The target is a GFA family protein from Hansschlegelia quercus.

Target sequence: MTDEPVRGRCLCGAVAFSAALKSAEMGVCHCGMCRRWTGGVYMYTSIEPASLELSGGDQLRFYASSDFGERGFCSNCGSSLFWRMRDGSGMEVAAQALDDPSSLPFTAEIWMDDKPANYSFANPTRKSPRDEATSFGESAGG

Starting binder sequence: DSKEIRVLEDQLEDLKRGIQALKNEIKKLKKEGGGSKDGNAKKEIKKKKKKLKKLIKKAKKIMKKIRRLRKHQ

The two are predicted to dock like this:
């Protein structure tokens, strides 16, 4: 078992970070907002918000994508870096910004209903529809 | 879609992401706290479930409003 923090940076290096993972795995979100925000496929891993250590934080900006969530990016190069709930209940880092992104097994795809049909991943992932998130008290089936 | 529906859909997407994150935290706490040596894990799970219920209620309200707007458009 390892509690080593993960490390990463934006494209230009102005924002660099370390954080503790909540789970050593990577997922993909296919929702429309994540696709437009990244210009691609949003690959994420969950981090402990209190563990986040930044350098170049004056170059880090958050866009309030809704009343509930914010999306962090580098103001110099535009790299999409973080998503977080404004109430502090969750935070993610863009897995492709990590120094070693291949260290995280790719296990889950969410918002499958919103995925463009013209590609698929070969990985055996747990696939969830958008509506699964609103089931109270239920784990994702399947 | 109208601009009003689009704004509501953006609210719903972030909210559902937060809901899923919270569900995952609860699952992890149940697995790690299964051999309960103290009540802290049980208290933390109860607190997170209460928050989860509030977020789901907000999501359902937004989903209902979207359905009404689409029905009248």
């Amino acid at each position: 078992m390892t509690d080593e923090p993960v490390r990463g940076r934006c494209l230009c290096g102005a924002v660099a970070f370390s954080a503790a993972l909540k789970s050593a795995e990577m997922g993909v979100c296919h929702c429309g907002m994540c696709r437009r925000w990244t210009g691609g496929v949003y690959m994420y891993t969950s981090i402990e918000p209190a563990s986040l250590e930044l350098s170049g934080g004056d170059q880090l900006r958050f866009y309030a994508s809704s009343d509930f969530g914010e999306r962090g990016f580098c103001s110099n190069c535009g790299s999409s870096l973080f998503w977080r709930m404004r109430d502090g209940s969750g935070m993610e880092v863009a897995a492709q910004a990590l120094d070693d992104p291949s260290s995280l097994p790719f296990t889950a795809e969410i918002w499958m209903d919103d995925k463009p049909a013209n590609y698929s991943f070969a990985n055996p992932t747990r696939k969830s529809p958008r509506d699964e998130a609103t089931s109270f008290g239920e784990s994702a089936g399947g | 879609d109208s601009k009003e529906i689009r704004v509501l859909e953006d609210q719903l997407e972030d909210l559902k992401r937060g809901i899923q994150a919270l569900k995952n935290e609860i699952k992890k706490l149940k697995k790690e706290g299964g051999g309960s040596k103290d009540g802290n894990a049980k208290k933390e799970i109860k607190k997170k479930k209460k928050k989860l219920k509030k977020l789901i209620k907000k999501a359902k309200k937004i989903m209902k409003k979207i359905r009404r707007l689409r029905k009248h458009q």

Every structure and every effect on binding described here is predicted by computation, not measured.

Problem: How do Arg6Glu, Asp10Ala and Arg17Lys, all in the binder's first helix, compare with the starting design?

Solution: The calculation rates the two about equally, so the start remains the current lead. Glu6 ends a like-charge approach to target Arg36, and Ala10 still touches target Met33. Lys17 loses arginine's packing against target Tyr42 and Trp111 but keeps the salt bridge to target Glu92, which may be the more important contact.

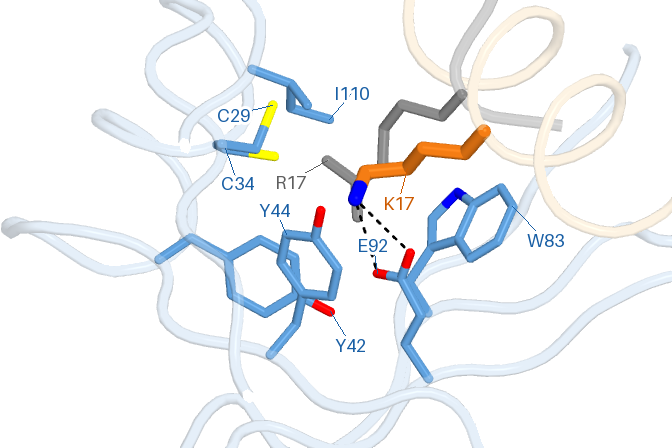
Arg17Lys near target Tyr42, Trp83 and Glu92, with the old side chain gray, the new one orange and target residues blue. The close-ups each come from a single predicted structure, whose polar contacts are dashed; the text follows the consensus of the predictions, so the two can differ.

Problem: What does Leu55Tyr do in the second helix?

Solution: It is favored by the calculation and becomes the current lead. Leucine only grazes target Met85 and Asp87. Tyrosine packs against both and against target Phe68, and hydrogen-bonds to Asp87. A ring tipped with a hydroxyl seems to suit this partly nonpolar, partly acidic patch.

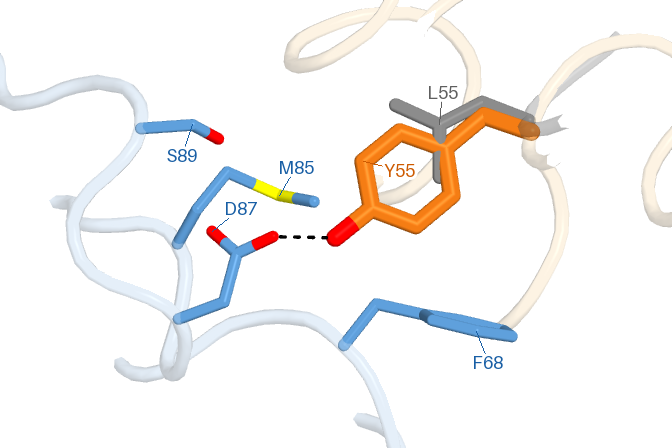
Leu55Tyr with target Phe68, Met85 and Asp87.

Problem: How do Arg17Asp and Lys28Asn fare in the first helix?

Solution: The calculation strongly disfavors them. Asp17 replaces the salt bridge to target Glu92 with a like-charge pairing, and binder Lys16 loses its bridge to target Asp131. Asn28 gains a hydrogen bond to the backbone of target Lys22. The charge reversal is the likelier cause, though it is not tested alone.

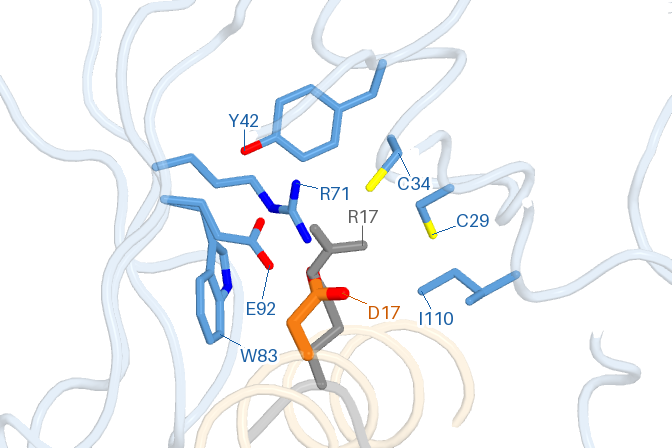
Arg17Asp with target Arg71, Trp83 and Glu92.

Problem: What happens with Arg17Lys and Lys23Met, both in the first helix?

Solution: The pair is neither favored nor disfavored, and the current lead stays. Lys17 again preserves the salt bridge to target Glu92. Met23 trades a hydrogen bond to the backbone of target Ala133 for packing against that residue, so the bond appears replaceable.

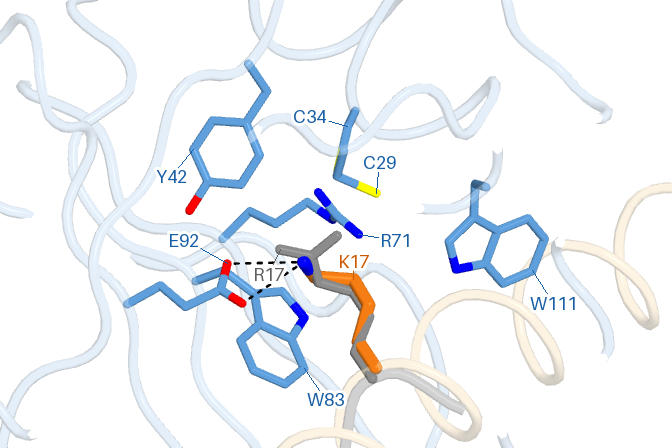
Arg17Lys with target Cys34, Trp83 and Glu92.

Problem: What follows from Lys51Ala and Tyr55Arg in the second helix?

Solution: This trial is heavily disfavored. Ala51 gives up the salt bridge to target Asp87. Arg55 forms its own bridge there and hydrogen-bonds to target Ser89, but loses tyrosine's packing on target Phe68 and Met85. Polar contacts from one residue apparently cannot replace what the original pair provides.

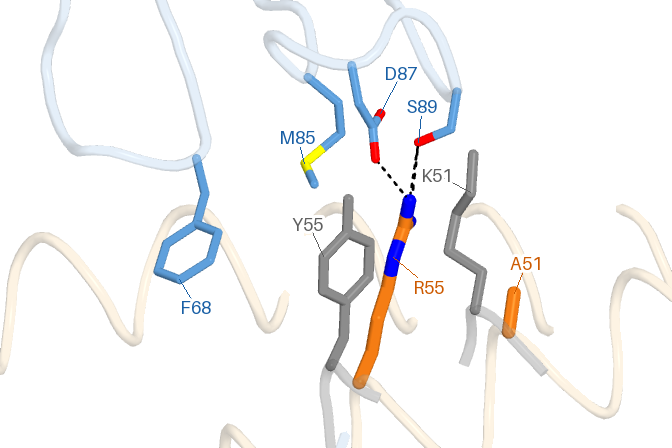
Tyr55Arg and Lys51Ala with target Phe68, Met85, Asp87 and Ser89.

Problem: How does the design respond to Glu13Gln in the first helix and Ile56Phe in the second?

Solution: The calculation disfavors the combination. Gln13 keeps its packing, removes a like charge near target Asp114 and hydrogen-bonds to target Arg71. Phe56 rests on target Phe136, as isoleucine does. Binder Ile19 loses contact with target Ala133, but the contacts offer no clear explanation.

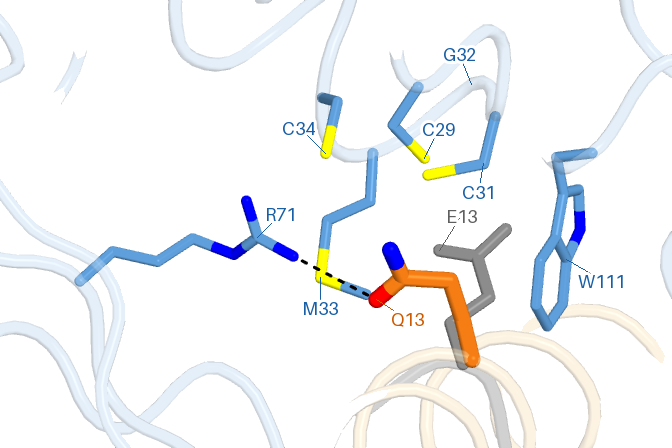
Glu13Gln with target Cys31, Met33, Arg71 and Trp111.

Problem: What is the effect of Ile19Val in the first helix with Lys51Gln in the second?

Solution: Together they are disfavored. The shorter Val19 hardly reaches target Ala133, where isoleucine packs, and neutral Gln51 reduces the salt bridge with target Asp87 to a hydrogen bond. Either loss could be responsible.

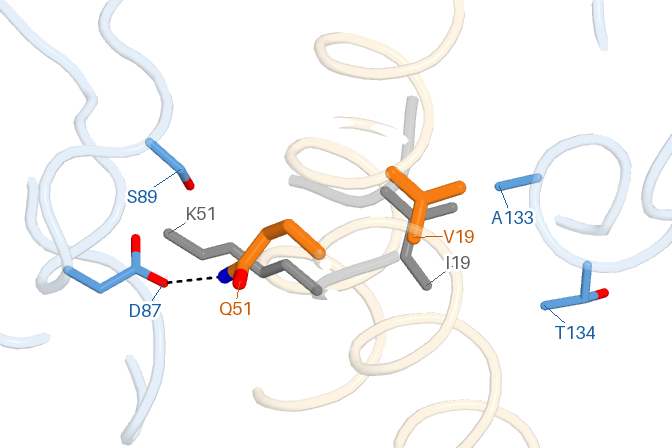
Lys51Gln and Ile19Val with target Asp87 and Ala133.

Problem: How does Arg17Tyr fare by itself in the first helix?

Solution: It is disfavored by a wide margin. The ring packs against target Cys29, Cys34, Trp83, Glu92 and Ile110, but the salt bridge to Glu92 disappears. Since lysine is tolerated here and aspartate appears in a strongly disfavored trial, this site probably needs positive charge more than bulk.

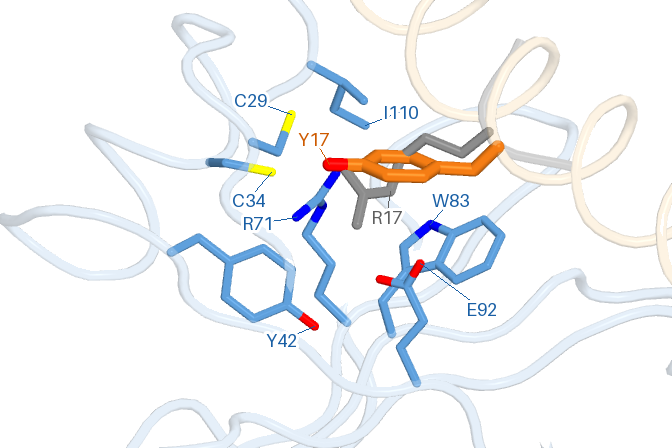
Arg17Tyr with target Cys29, Trp83, Glu92 and Ile110.

Problem: What does Tyr55Met do in the second helix?

Solution: The calculation disfavors it. Methionine merely brushes target Met85, losing the packing on target Phe68 and the hydrogen bond to target Asp87. As with the original leucine, a nonpolar chain seems unable to stand in for the ring and hydroxyl.

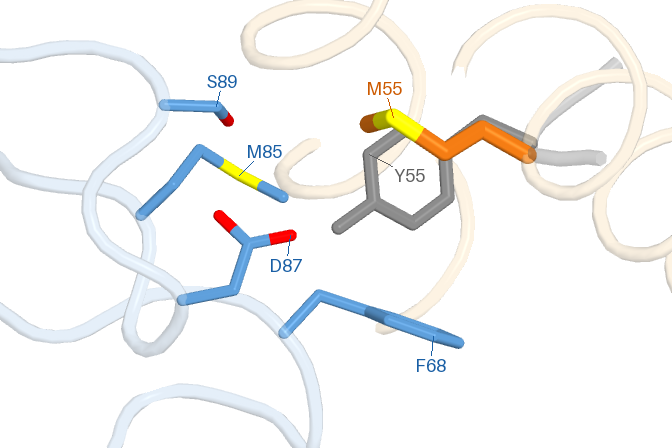
Tyr55Met with target Phe68, Met85 and Asp87.

Problem: What comes of Gln11Val in the first helix with Lys51Ala and Tyr55Leu in the second?

Solution: The set is strongly disfavored. No reliable bound arrangement emerges, so the new contacts cannot be read. The edits remove Gln11's hydrogen bond to the backbone of target Asp67 and the polar groups that engage target Asp87. Their combined loss may leave the binder poorly anchored.

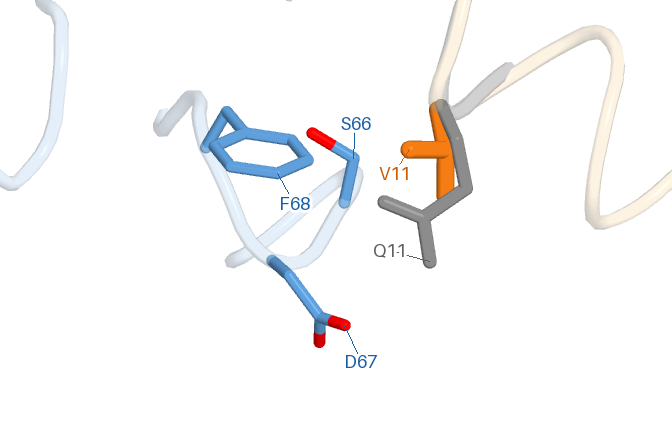
Gln11Val with target Ser66, Asp67 and Phe68.

Problem: How do Gln11Asn, Arg17Lys and Ala21Met perform in the first helix?

Solution: The calculation favors them, and all three enter the current lead. Asn11 keeps the backbone hydrogen bond to target Asp67 and adds one to its side chain. Lys17 still pairs with target Glu92. Where alanine has no lasting contact, Met21 reaches target Trp83, Gly90 and Glu92. Earlier trials containing Lys17 come out level, which points toward Asn11 or Met21, though neither is isolated.

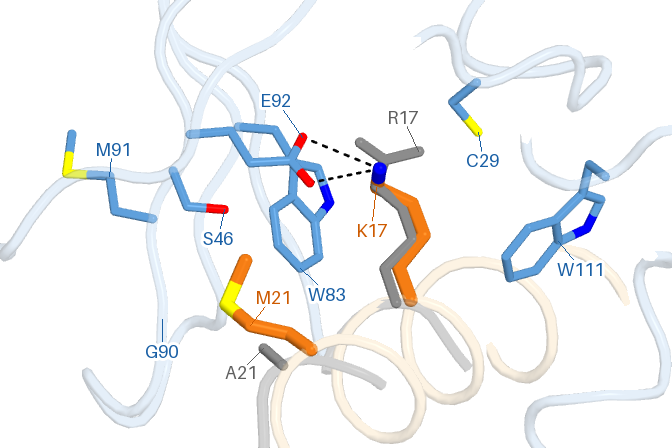
Arg17Lys and Ala21Met with target Trp83, Gly90 and Glu92.

Problem: What results from Leu15Met in the first helix and Ile62Val in the second?

Solution: These conservative edits are sharply disfavored. Met15 still touches target Phe68, but the smaller Val62 no longer does, nor does binder Asp14. Binder Lys51 also loses its salt bridge to target Asp87. The fit around Phe68 may depend on exact side-chain shape.

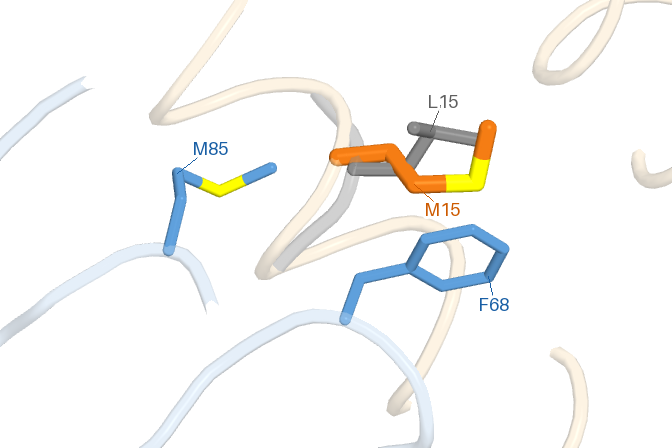
Leu15Met with target Phe68 and Met85.

Problem: How do Glu13Ser and Leu15Tyr fare in the first helix?

Solution: The calculation strongly disfavors this pair. Ser13 gives up packing on target Met33 and scarcely reaches target Cys31. Tyr15 stays against target Phe68, but binder Asp14 loses that contact and binder Asn11 loses its bond to the side chain of target Asp67. Serine may be too small, tyrosine too bulky, or both.

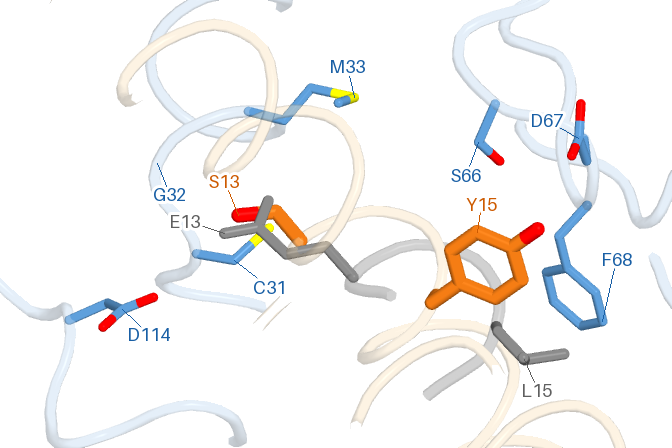
Glu13Ser and Leu15Tyr with target Cys31, Met33 and Phe68.

Problem: What do Glu13Asn and Glu25Asp do in the first helix?

Solution: They are favored, and both join the current lead. Asn13 removes the like charge near target Asp114, packs on target Cys31, Met33 and Trp111, and hydrogen-bonds to Trp111. Asp25 retains the salt bridge to target Lys22. Asparagine's fit may matter more than its neutrality, since glutamine and serine appear in disfavored trials, but each comes with a second edit.

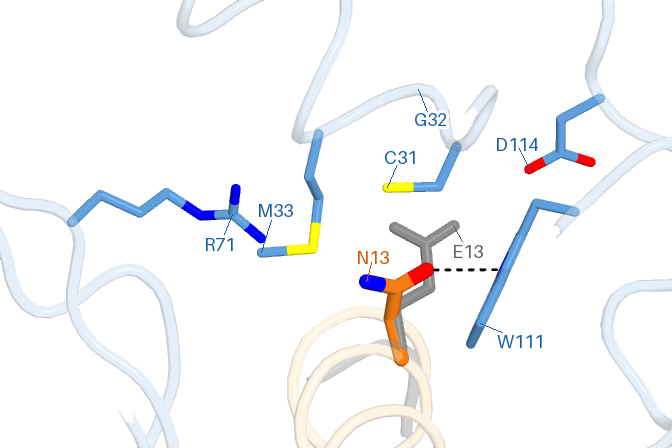
Glu13Asn with target Cys31, Met33, Trp111 and Asp114.

Problem: What is the effect of Gln20His in the first helix?

Solution: The calculation shows no real preference, so the edit is not kept. Glutamine lightly touches target Glu132 and Ala133, while histidine packs on target Ile110. Binder Met63 loses contact with target Thr134, perhaps offsetting any gain.

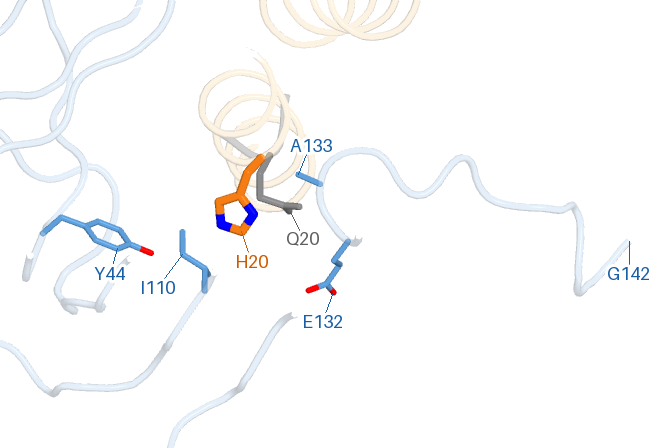
Gln20His with target Ile110, Glu132 and Ala133.

Problem: How do Asn11Leu and Gln20Met in the first helix combine with Lys58Pro in the second?

Solution: The trial is heavily disfavored. Leu11 cannot reproduce asparagine's hydrogen bonds to target Asp67, while Met20 picks up packing on target Ile110. Pro58 still touches target Phe68, but proline lacks the backbone NH a helix relies on. Lost bonds and a distorted helix are both plausible causes.

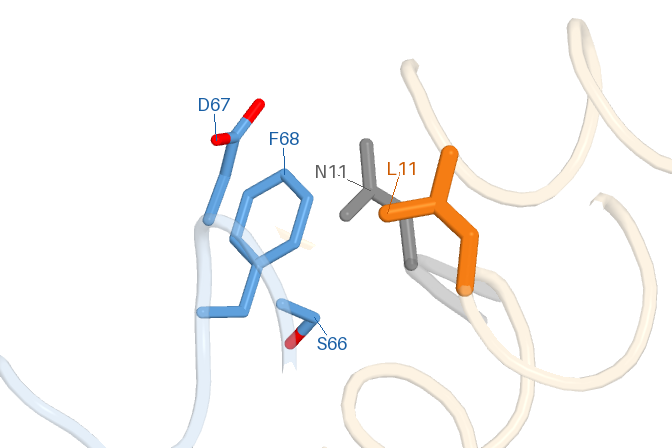
Asn11Leu with target Ser66, Asp67 and Phe68.

The best design overall carries Gln11Asn, Glu13Asn, Arg17Lys, Ala21Met, Glu25Asp and Leu55Tyr. The calculation strongly favors it over the start and models its interface with confidence.

Final binder sequence: DSKEIRVLEDNLNDLKKGIQMLKNDIKKLKKEGGGSKDGNAKKEIKKKKKKLKKYIKKAKKIMKKIRRLRKHQ

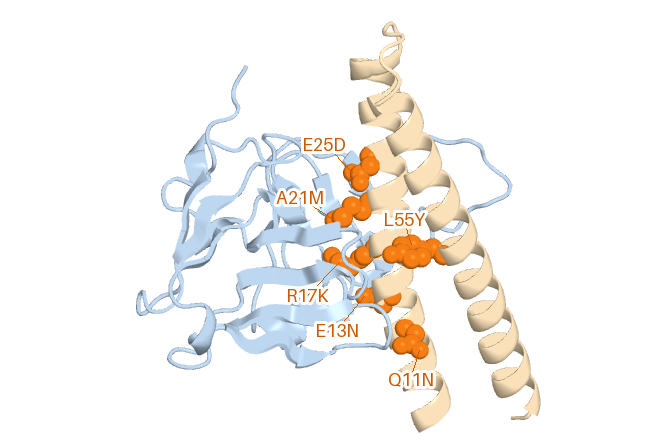
The final complex, with the target pale blue, the binder pale orange and side chains that differ from the start as orange spheres.

Against this target, the predictions most clearly favor a positive side chain at binder position 17, facing target Glu92, and tyrosine at 55, spanning target Met85 and Asp87. Evidence from combined edits supports lysine at 51 beside Asp87, asparagine at 11 for target Asp67, asparagine at 13 for target Trp111, and methionine at 21 against target Trp83. It also supports keeping binder Leu15 and Ile62 on target Phe68, and binder Ile19 on target Ala133. Binder Asp14, never edited, sits centrally in the model, with a salt bridge to target Arg71 and hydrogen bonds to target Ser65, Ser66 and Trp83.

The predictions argue against acidic or aromatic replacements at binder position 17 and purely aliphatic ones at 55. More tentatively, they disfavor nonpolar residues at 11, removing the charge at 51, reshaping the side chains around target Phe68, and placing proline within the second helix.